# Antibody Fv designs against a bacterial protein annotated as an NMDAR2C subunit

## The starting design

The starting design is an antibody Fv directed at a bacterial protein annotated as an N-methyl-D-aspartate receptor NMDAR2C subunit, of which the target sequence may be one domain. All structures and changes in binding described here come from computation, not experiment.

Target: MPNVVQWRQLWTRLGVGKPDAALFERLIACYSEPHRRYHTVRHLDECFGKLEELRTEANHPEEVVELALWFHDAVYDTRRQDNEAKSAEWARATARAANLAAAVGQRVQRLIMATCHDAKPKEPDEKVLVDVDLSILGESAERFDEYEDQVREEYSWVPDDVFWKKRREILKRFLERAAIFNTRKFIQAYEARARANLERSIKRRGV

Starting heavy (VH) and light (VL) chains: VH: QVQLVQSGAEVKKPGASVKVSCETSGYISISDTISWVRQAPGHGLEWMGWINIDYGVANYAQKLQGRVTMTTDTSTSTAYMELRSLRSDDTAVYYCARFSVEKGAFDYWGQGTLVTVSS VL: DIQMTQSPSSVSASVGDRVTITCRASQGVDNFLAWFQHKPGKAPKLLIYAVSKLESGVPSRFSGSGSGTDFTLTISSLQPEDFATYYCQQSYGGTITFGQGTRLEIK

Co-folded model of the target and the binder:
């Protein structure tokens, strides 16, 4: 599970001698918010597990991708359309406050913005982070169905027909790609199961 | 099955502090929280704050900011609530309750702890 | 914080009556709304979560409805064990608040 030791080690690898323990607590509080069902500490834990599977795929020091992962869902309100932008702004401001090079903050911001999933990532580190965030699609049928129910509950204010129509459109766009995942390792490990999960979801929602 | 067992009743003088324990057993997700809720005589339920028991990270009701501290001991699966600078209107039954991420609700409650503040 | 206002403050009813309790939020809380029963000397008991979902072991005479800012708990046929105080509770965002309670008394 994500913990303060992991947090301190990340900042040490980034060259920061005194990690901000209060910031760690603020992030955990965000991921503990009562309106969250999927976008919780559990999601963060699952993502760090998946990141370990891709450590050797990153071109940059993996600590920049890891920092981006900590922040990628830190701001989460389903009624907003700028959650990723606000999360990215927070991460960039944090990097600046810690006296990291401006290029590091800009890279973290760009990595988080890639999790909007509106285009295929091109950079190796973007591919890693996007695949980690999408890895839920390639989980067991039971975990995938649970994830969909959790997201449905987070969007409870949206009428059922509107929600599932939009969801179905999103899932169909992923299926239209030659590959859902962007790294060779995740294509080999998860692509077939992800396609089966998405096809099953589209079929279930056709009623 | 989740169970929450609280420490026993306390009598305190104004200006003192009280620390109530809530020992948890059974499965609690790393995303679930424990809340503290109190009820003063003749009053309704008042939420005091929550704590993520695995991380020891808390969020407090605005009214109680500065007077309340919530902590955990992961080795004993125990949550604690400490209320400082006690006043007579802090006399209440104090409950701990598990907030289930799955349900979005408090599905398990402790038995309650009466704290009496009298001069 | 989101204010939760219950109505009525108290209701006097007989066994077999239908009872309706309402709860209004100061802003939208989506489906992050629950109902609790509380009897003297006992811990509060969850009745309804997510507006309308019945907690395991709760009798089907209890039901919840509503959306946005306006919510209702209904007891379709009041039983002797239902005399208690009832609370709505919201969990939208980072804080949690309860309504002030509705006391249900024997007529």
């Amino acid at each position: 599970m994500p913990n303060v030791v992991q947090w301190r080690q990340l900042w040490t690898r980034l060259g920061v001698g005194k990690p901000d323990a209060a910031l760690f607590e603020r992030l955990i509080a965000c991921y503990s918010e009562p309106h969250r069902r999927y976008h919780t500490v559990r999601h963060l834990d699952e993502c760090f597990g998946k990141l370990e599977e891709l450590r050797t795929e990153a071109n940059h020091p993996e600590e920049v991708v890891e920092l981006a992962l900590w922040f990628h869902d830190a701001v989460y309100d389903t009624r907003r359309q700028d959650n990723e932008a606000k999360s990215a702004e927070w991460a960039r401001a944090t990097a600046r406050a810690a006296n990291l090079a401006a290029a590091v903050g800009q890279r973290v911001q760009r990595l988080i913005m890639a999790t909007c999933h509106d285009a295929k990532p091109k950079e190796p580190d973007e591919k890693v982070l996007v695949d980690v965030d999408l890895s839920i699609l390639g989980e067991s049928a039971e975990r995938f169905d649970e994830y969909e129910d959790q997201v449905r509950e987070e969007y409870s204010w949206v009428p059922d027909d509107v929600f599932w129509k939009k969801r179905r459109e999103i899932l169909k766009r992923f299926l239209e790609r030659a590959a859902i995942f962007n790294t060779r390792k995740f294509i080999q490990a998860y692509e077939a199961r992800a396609r089966a999960n998405l096809e099953r979801s589209i079929k279930r929602r056709g009623v | 099955q989740v169970q929450l067992v609280q420490s026993g009743a306390e009598v305190k003088k104004p200006g003192a502090s009280v620390k109530v324990s809530c020992e948890t057993s059974g499965y609690i997700s790393i995303s679930d929280t424990i809340s503290w809720v109190r009820q003063a005589p003749g009053h309704g339920l008042e939420w005091m704050g929550w704590i993520n028991i695995d991380y020891g990270v808390a969020n407090y009701a605005q009214k109680l900011q500065g007077r309340v501290t919530m902590t955990t001991d992961t080795s004993t699966s125990t949550a604690y609530m400490e209320l400082r600078s006690l006043r007579s209107d802090d006399t209440a039954v104090y409950y701990c309750a598990r907030f289930s991420v799955e349900k979005g609700a408090f599905d398990y409650w402790g038995q309650g702890t009466l704290v009496t503040v009298s001069s | 914080d989101i204010q939760m206002t219950q109505s009525p403050s108290s209701v006097s009813a007989s066994v077999g009556d239908r009872v309706t309790i309402t709860c209004r939020a100061s802003q939208g809380v989506d489906n992050f709304l629950a109902w609790f029963q509380h009897k003297p000397g006992k811990a509060p008991k969850l009745l309804i979560y997510a507006v309308s979902k019945l907690e395991s072991g709760v009798p089907s005479r209890f039901s919840g409805s509503g959306s946005g800012t306006d919510f209702t708990l209904t007891i379709s046929s009041l039983q002797p064990e239902d005399f208690a105080t009832y609370y709505c509770q919201q969990s939208y965002g980072g804080t949690i608040t309860f309504g002030q309670g509705t006391r249900l008394e024997i007529k």

Residues are numbered sequentially along each chain, not by an antibody numbering scheme. The heavy chain's CDR-H1 and CDR-H2 cover the target's N-terminus and the helical surfaces around Ile28 and Val41. Both CDR3 loops and light Phe32 meet the target loop running from Pro34 to Arg37. The rest of the light chain's contacts lie around target Arg79, Glu153, Ser156 and Trp157.

Each design makes one change to the parent sequence, meaning the best design so far, and is compared with it.

## CDR-H2 at the target's N-terminus

The first design changes heavy Tyr55 to Gly. The tyrosine lies against target Met1, Pro2, Phe24, Ile28 and Val41 and hydrogen-bonds to the backbone of Pro2. For the Fv in complex with the target, this is predicted to be a strongly affinity-reducing change. No reliable pose emerges, probably because glycine leaves a hydrophobic patch uncovered and makes the loop more flexible.

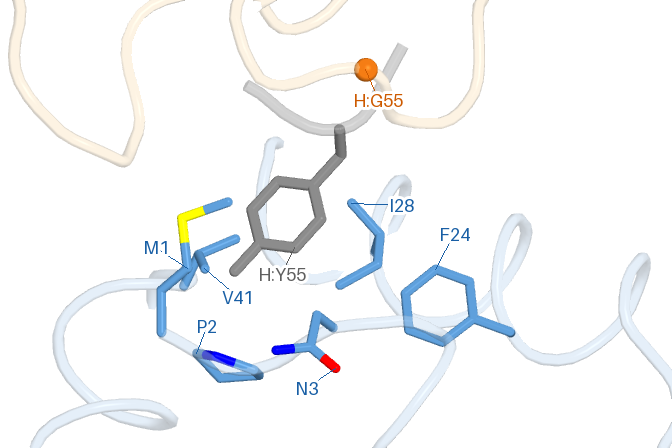
Heavy Tyr55 to Gly, laid onto the parent's pose beside target Met1, Pro2, Phe24, Ile28 and Val41, with the old side chain gray, the new residue orange and target residues blue. Here and below, any dashes link polar atoms that lie close in one sampled model; some don't hold up in repeat predictions, and the text doesn't count them.

Another design changes the same residue, heavy Tyr55, to Gln, putting an amide where the ring meets that patch. Swapped into the parent sequence, it severely impairs predicted binding. Again the Fv cannot be placed with confidence. Glutamine can form hydrogen bonds but lacks a broad nonpolar face, so both results suggest that the ring's packing matters. Tyr55 stays.

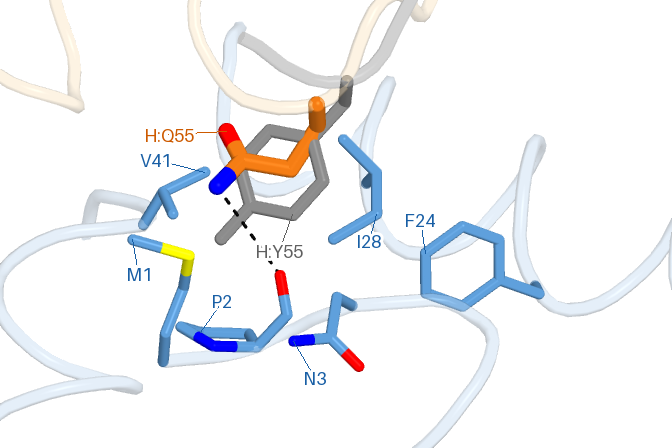
Heavy Tyr55 to Gln, with target Met1, Pro2, Phe24, Ile28 and Val41.

## CDR-L3 and the heavy chain loops

In CDR-L3, light Ser91 is changed to Phe. The serine only grazes target Pro34 and His35. The modelled interaction with the target suffers greatly. The variant has no dependable pose, so its contacts are unknown, but a phenyl ring may simply not fit so close to the target loop. The serine is kept.

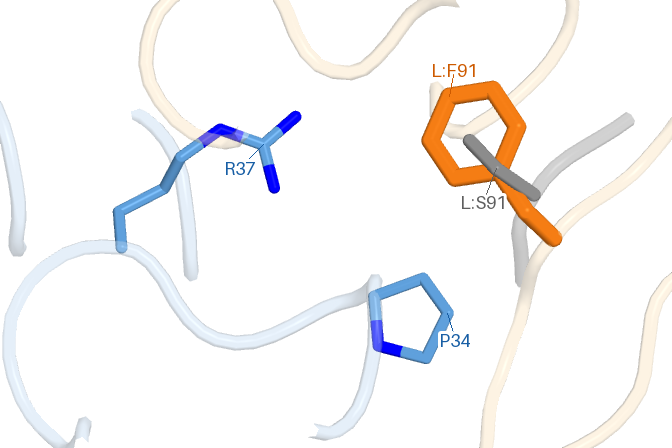
Light Ser91 to Phe, with target Pro34 and Arg37.

The next design changes heavy Asp54 to Asn, at a CDR-H2 position that rests against target Met1. Binding to the target rises, according to the model. Asparagine keeps the Met1 contact, while elsewhere light Ile96 loses its packing on target Pro34. These contacts do not explain the gain, though a neutral amide may be easier than a carboxylate to place beside a nonpolar side chain. Asn54 enters the parent sequence.

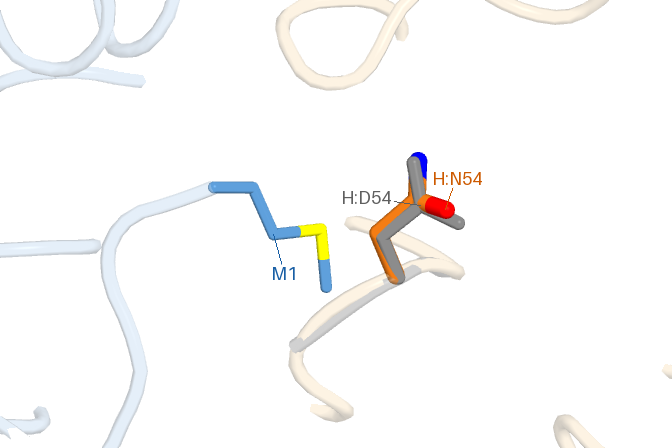
Heavy Asp54 to Asn, with target Met1.

In CDR-H3, heavy Gly104, which makes only marginal contact with target Arg37, is changed to Trp. Judged against the parent sequence, this confers greatly diminished predicted binding. The complex is left without a well-defined arrangement. The indole may crowd the target loop, or CDR-H3 may need a backbone shape that favors glycine. The change is dropped.

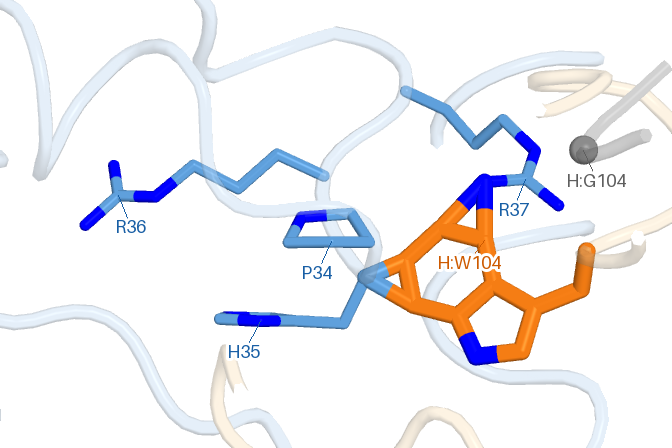
Heavy Gly104 to Trp, with target Pro34, His35, Arg36 and Arg37.

Back in CDR-H2, heavy Asn52 is changed to His. The asparagine hydrogen-bonds to target Ser32. In the computed complex, this substitution lowers affinity by a wide margin. No trustworthy pose is obtained. Histidine is also polar, but its larger, rigid ring plausibly cannot present a hydrogen-bonding group in the same place. Asn52 remains.

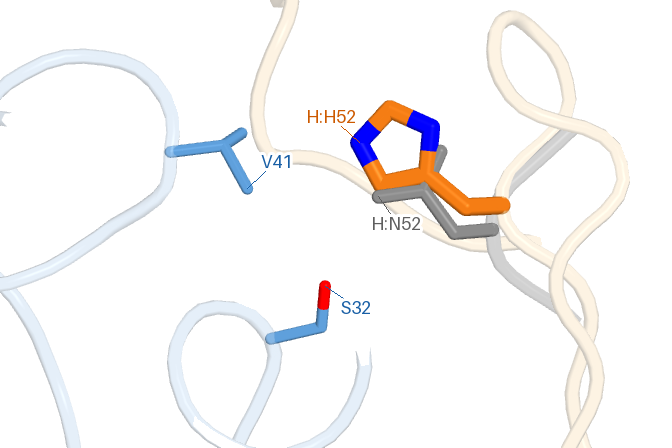
Heavy Asn52 to His, with target Ser32 and Val41.

In CDR-H1, heavy Ser31 is changed to Leu. The serine sits against target Thr40 and hydrogen-bonds both to it and to the backbone of Arg42. Introduced into the parent sequence, leucine is predicted to impair binding severely. The variant's placement is uncertain. The likely cost is the loss of the hydroxyl, together with added bulk against polar groups that need partners. Ser31 is retained.

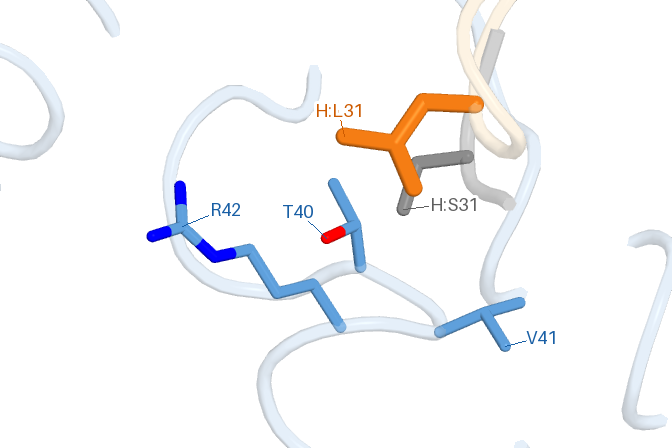
Heavy Ser31 to Leu, with target Thr40, Val41 and Arg42.

Heavy Trp50, whose indole lies over target Ala29 and Ser32, is then changed to Phe. The predicted interaction suffers badly. Although the position stays aromatic, no convincing pose results. The smaller ring may fall short of these short target side chains, or give less support to the neighboring antibody loops. The tryptophan stays.

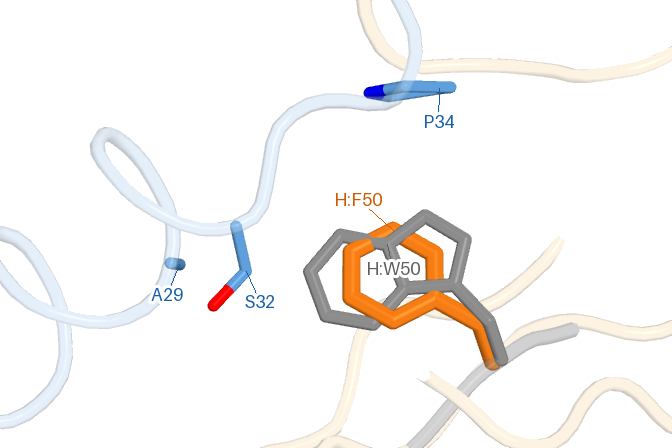
Heavy Trp50 to Phe, with target Ala29, Ser32 and Pro34.

The following design changes heavy Lys103 to Pro in CDR-H3, where the lysine just brushes target Arg37. Modelled binding goes up. The proline itself makes no consistent target contact. Heavy Glu102 now lies near the like-charged target Glu153, and light Asn31 loses its hydrogen bonds to target Glu153 and Ser156, so the contacts do not account for the gain. Proline may stiffen the loop in a useful shape, or it may help to remove a positive charge near Arg37. Pro103 is carried forward.

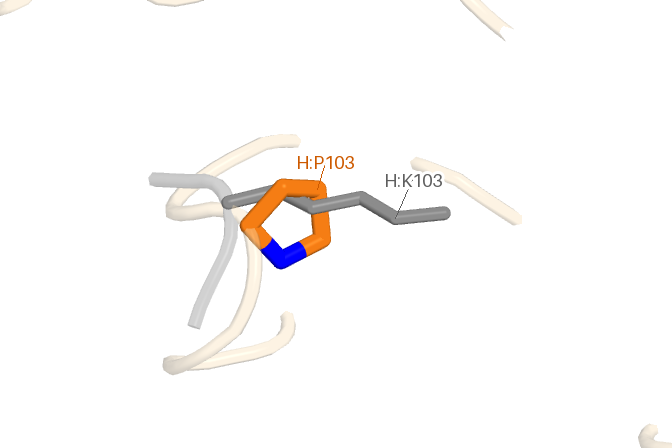
Heavy Lys103 to Pro, with no target residue near enough to be drawn.

## CDR-L1 and the two CDR3 loops

In CDR-L1, light Asp30 is changed to Ser. The aspartate forms a salt bridge with target Arg79 and packs against both Arg79 and Trp157. Relative to the parent sequence, the change confers improved predicted binding. Serine gives up the salt bridge but stays against Trp157, and it hydrogen-bonds to target Ser156 and the backbone of Trp157. These short-range bonds may be worth more than an ion pair at the edge of the interface, where water competes for the charges. Ser30 joins the parent sequence.

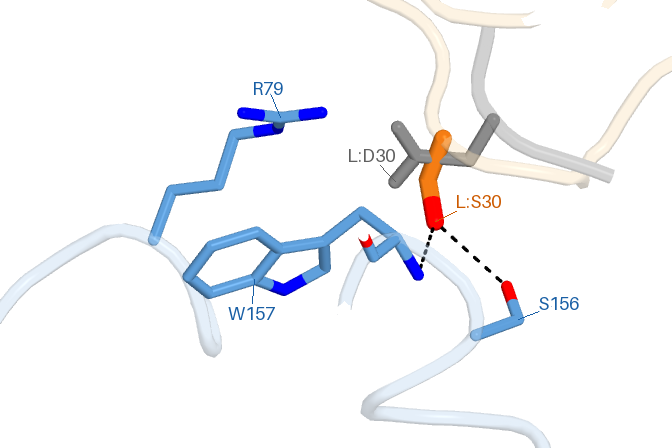
Light Asp30 to Ser, with target Arg79, Ser156 and Trp157.

Heavy Gly104 to Trp is tried again, now with heavy Pro103 beside it and light Ser30 in place. The glycine still has only slight contact with target Arg37. The variant is once more predicted to be strongly affinity-reducing. It again lacks a reliable pose, which suggests that the intervening changes do not make room for an indole. Gly104 is kept.

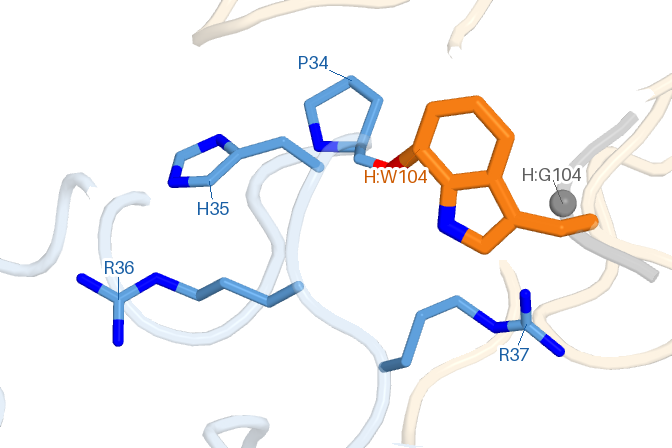
Heavy Gly104 to Trp in the updated parent sequence, with target Pro34, His35, Arg36 and Arg37.

In CDR-L3, light Gly93 is changed to Leu. The glycine hydrogen-bonds to target His35 through its own backbone. Placed in the parent sequence, leucine does not appreciably alter predicted binding. The backbone bond survives, and the new side chain packs against target His35 and Asp77. There appears to be room here, but nonpolar contact with these polar residues may bring little benefit. The parent sequence keeps Gly93.

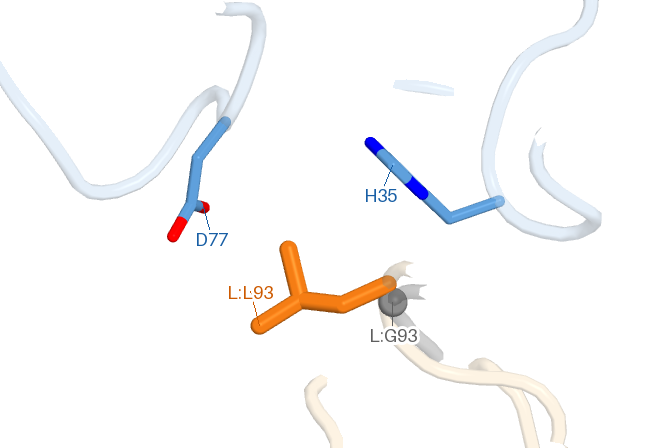
Light Gly93 to Leu, with target His35 and Asp77.

Light Ser30 is next changed to Phe, replacing the residue that hydrogen-bonds to target Ser156 and the Trp157 backbone while packing on Trp157. The computed interaction suffers. The ring lies against target Arg79 and Trp157 but makes neither hydrogen bond. Elsewhere, heavy Val101 gains contact with target Thr40, and light Ser91 loses the packing it has by now acquired on target Pro34. Serine outperforms both aspartate and phenylalanine, so its hydrogen bonds seem more useful than reaching Arg79 by charge or by bulk. Ser30 stays.

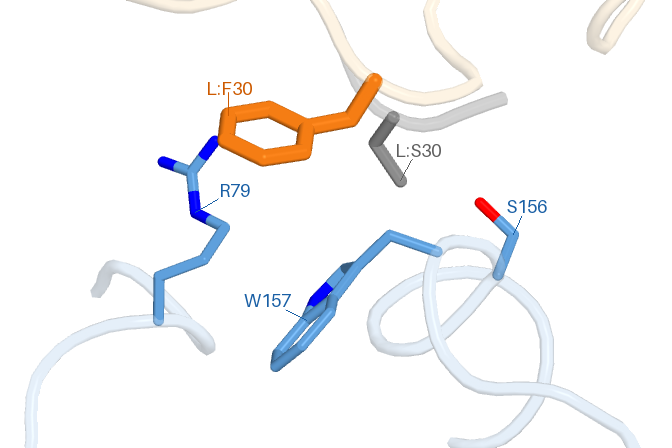
Light Ser30 to Phe, with target Arg79, Ser156 and Trp157.

In CDR-H3, heavy Phe99, which packs against target Pro34, is changed to Arg. Binding drops sharply in the model. Arginine still reaches Pro34, but it brings a positive charge close to target Arg37, and light Ser91 loses its Pro34 contact. Repulsion and the loss of an aromatic face against the proline ring probably both contribute. Phe99 is retained.

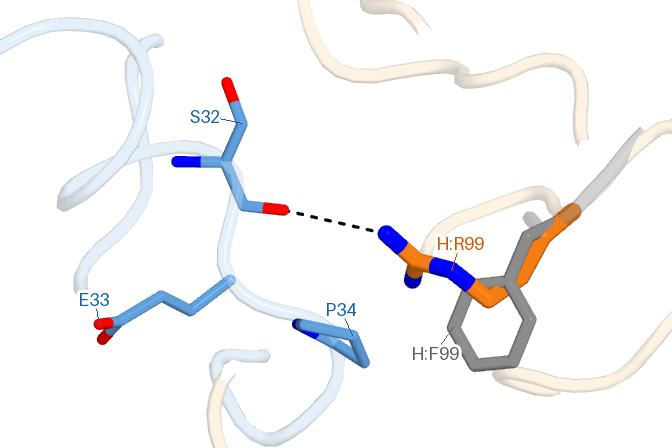
Heavy Phe99 to Arg, with target Ser32, Glu33 and Pro34.

In CDR-L3, light Ile96 is changed to Tyr. In the current parent sequence, the isoleucine is again in contact with target Pro34. Judged against that parent, tyrosine confers diminished predicted binding. It keeps the Pro34 contact, and light Tyr92 gains packing on target His35, but light Ser91 no longer rests on Pro34. The larger ring may disturb the fit of CDR-L3 around the proline. The change is not adopted.

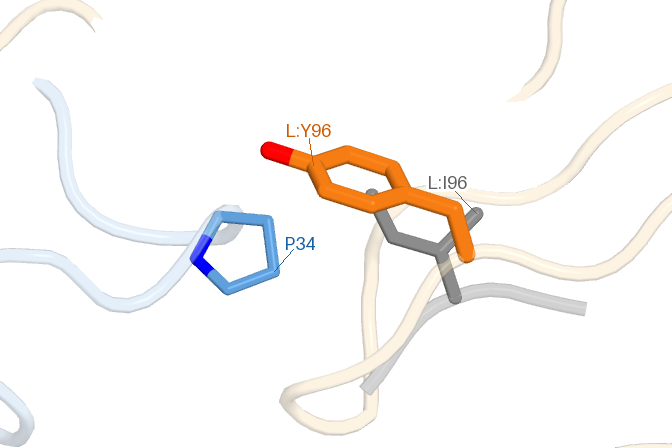
Light Ile96 to Tyr, with target Pro34.

## The resulting interface

The best design overall carries heavy Asp54 to Asn, heavy Lys103 to Pro and light Asp30 to Ser. It is predicted to bind far better than the starting design, and its interface is modelled with confidence.

Final sequence: VH: QVQLVQSGAEVKKPGASVKVSCETSGYISISDTISWVRQAPGHGLEWMGWININYGVANYAQKLQGRVTMTTDTSTSTAYMELRSLRSDDTAVYYCARFSVEPGAFDYWGQGTLVTVSS VL: DIQMTQSPSSVSASVGDRVTITCRASQGVSNFLAWFQHKPGKAPKLLIYAVSKLESGVPSRFSGSGSGTDFTLTISSLQPEDFATYYCQQSYGGTITFGQGTRLEIK

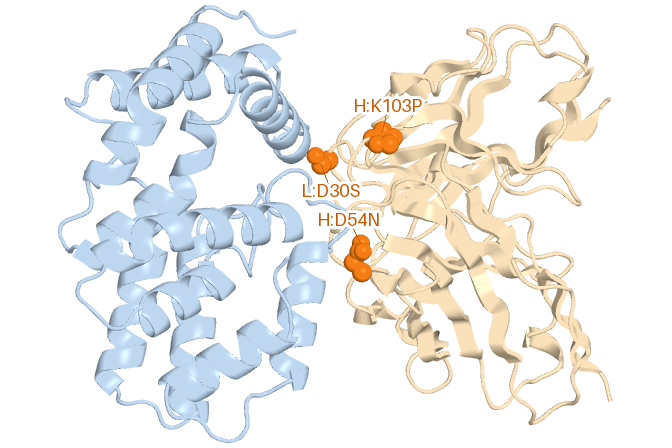
The whole final complex, with the target pale blue, the Fv pale orange and the side chains that differ from the start as orange spheres.

On the heavy chain, the predictions favor large aromatics at Tyr55, over the target's hydrophobic patch, and at Trp50, over target Ala29 and Ser32. They favor compact hydrogen-bonding side chains at heavy Ser31 and Asn52, facing target Thr40, the Arg42 backbone and Ser32. Heavy Ile30, Val57 and Val101 and light Phe32 add packing, though none is varied here.

Around target Pro34, the preferred combination is aromatic heavy Phe99, aliphatic light Ile96 and small light Ser91. At target Ser156 and Trp157, it is a small hydroxyl side chain at light 30. Uncharged Asn54 and Pro103 are favored in the heavy chain, although their contacts do not show why.

The predictions argue against shrinking heavy Tyr55 or Trp50, enlarging heavy Ser31 or Asn52, and putting a positive charge at heavy 99 near target Arg37. They also disfavor aromatic rings at heavy 104 and at light 30, 91 and 96. A residue that hardly touches the target does not necessarily mark space to fill, and even where a larger side chain fits, as at light 93, the extra contact brings no predicted gain.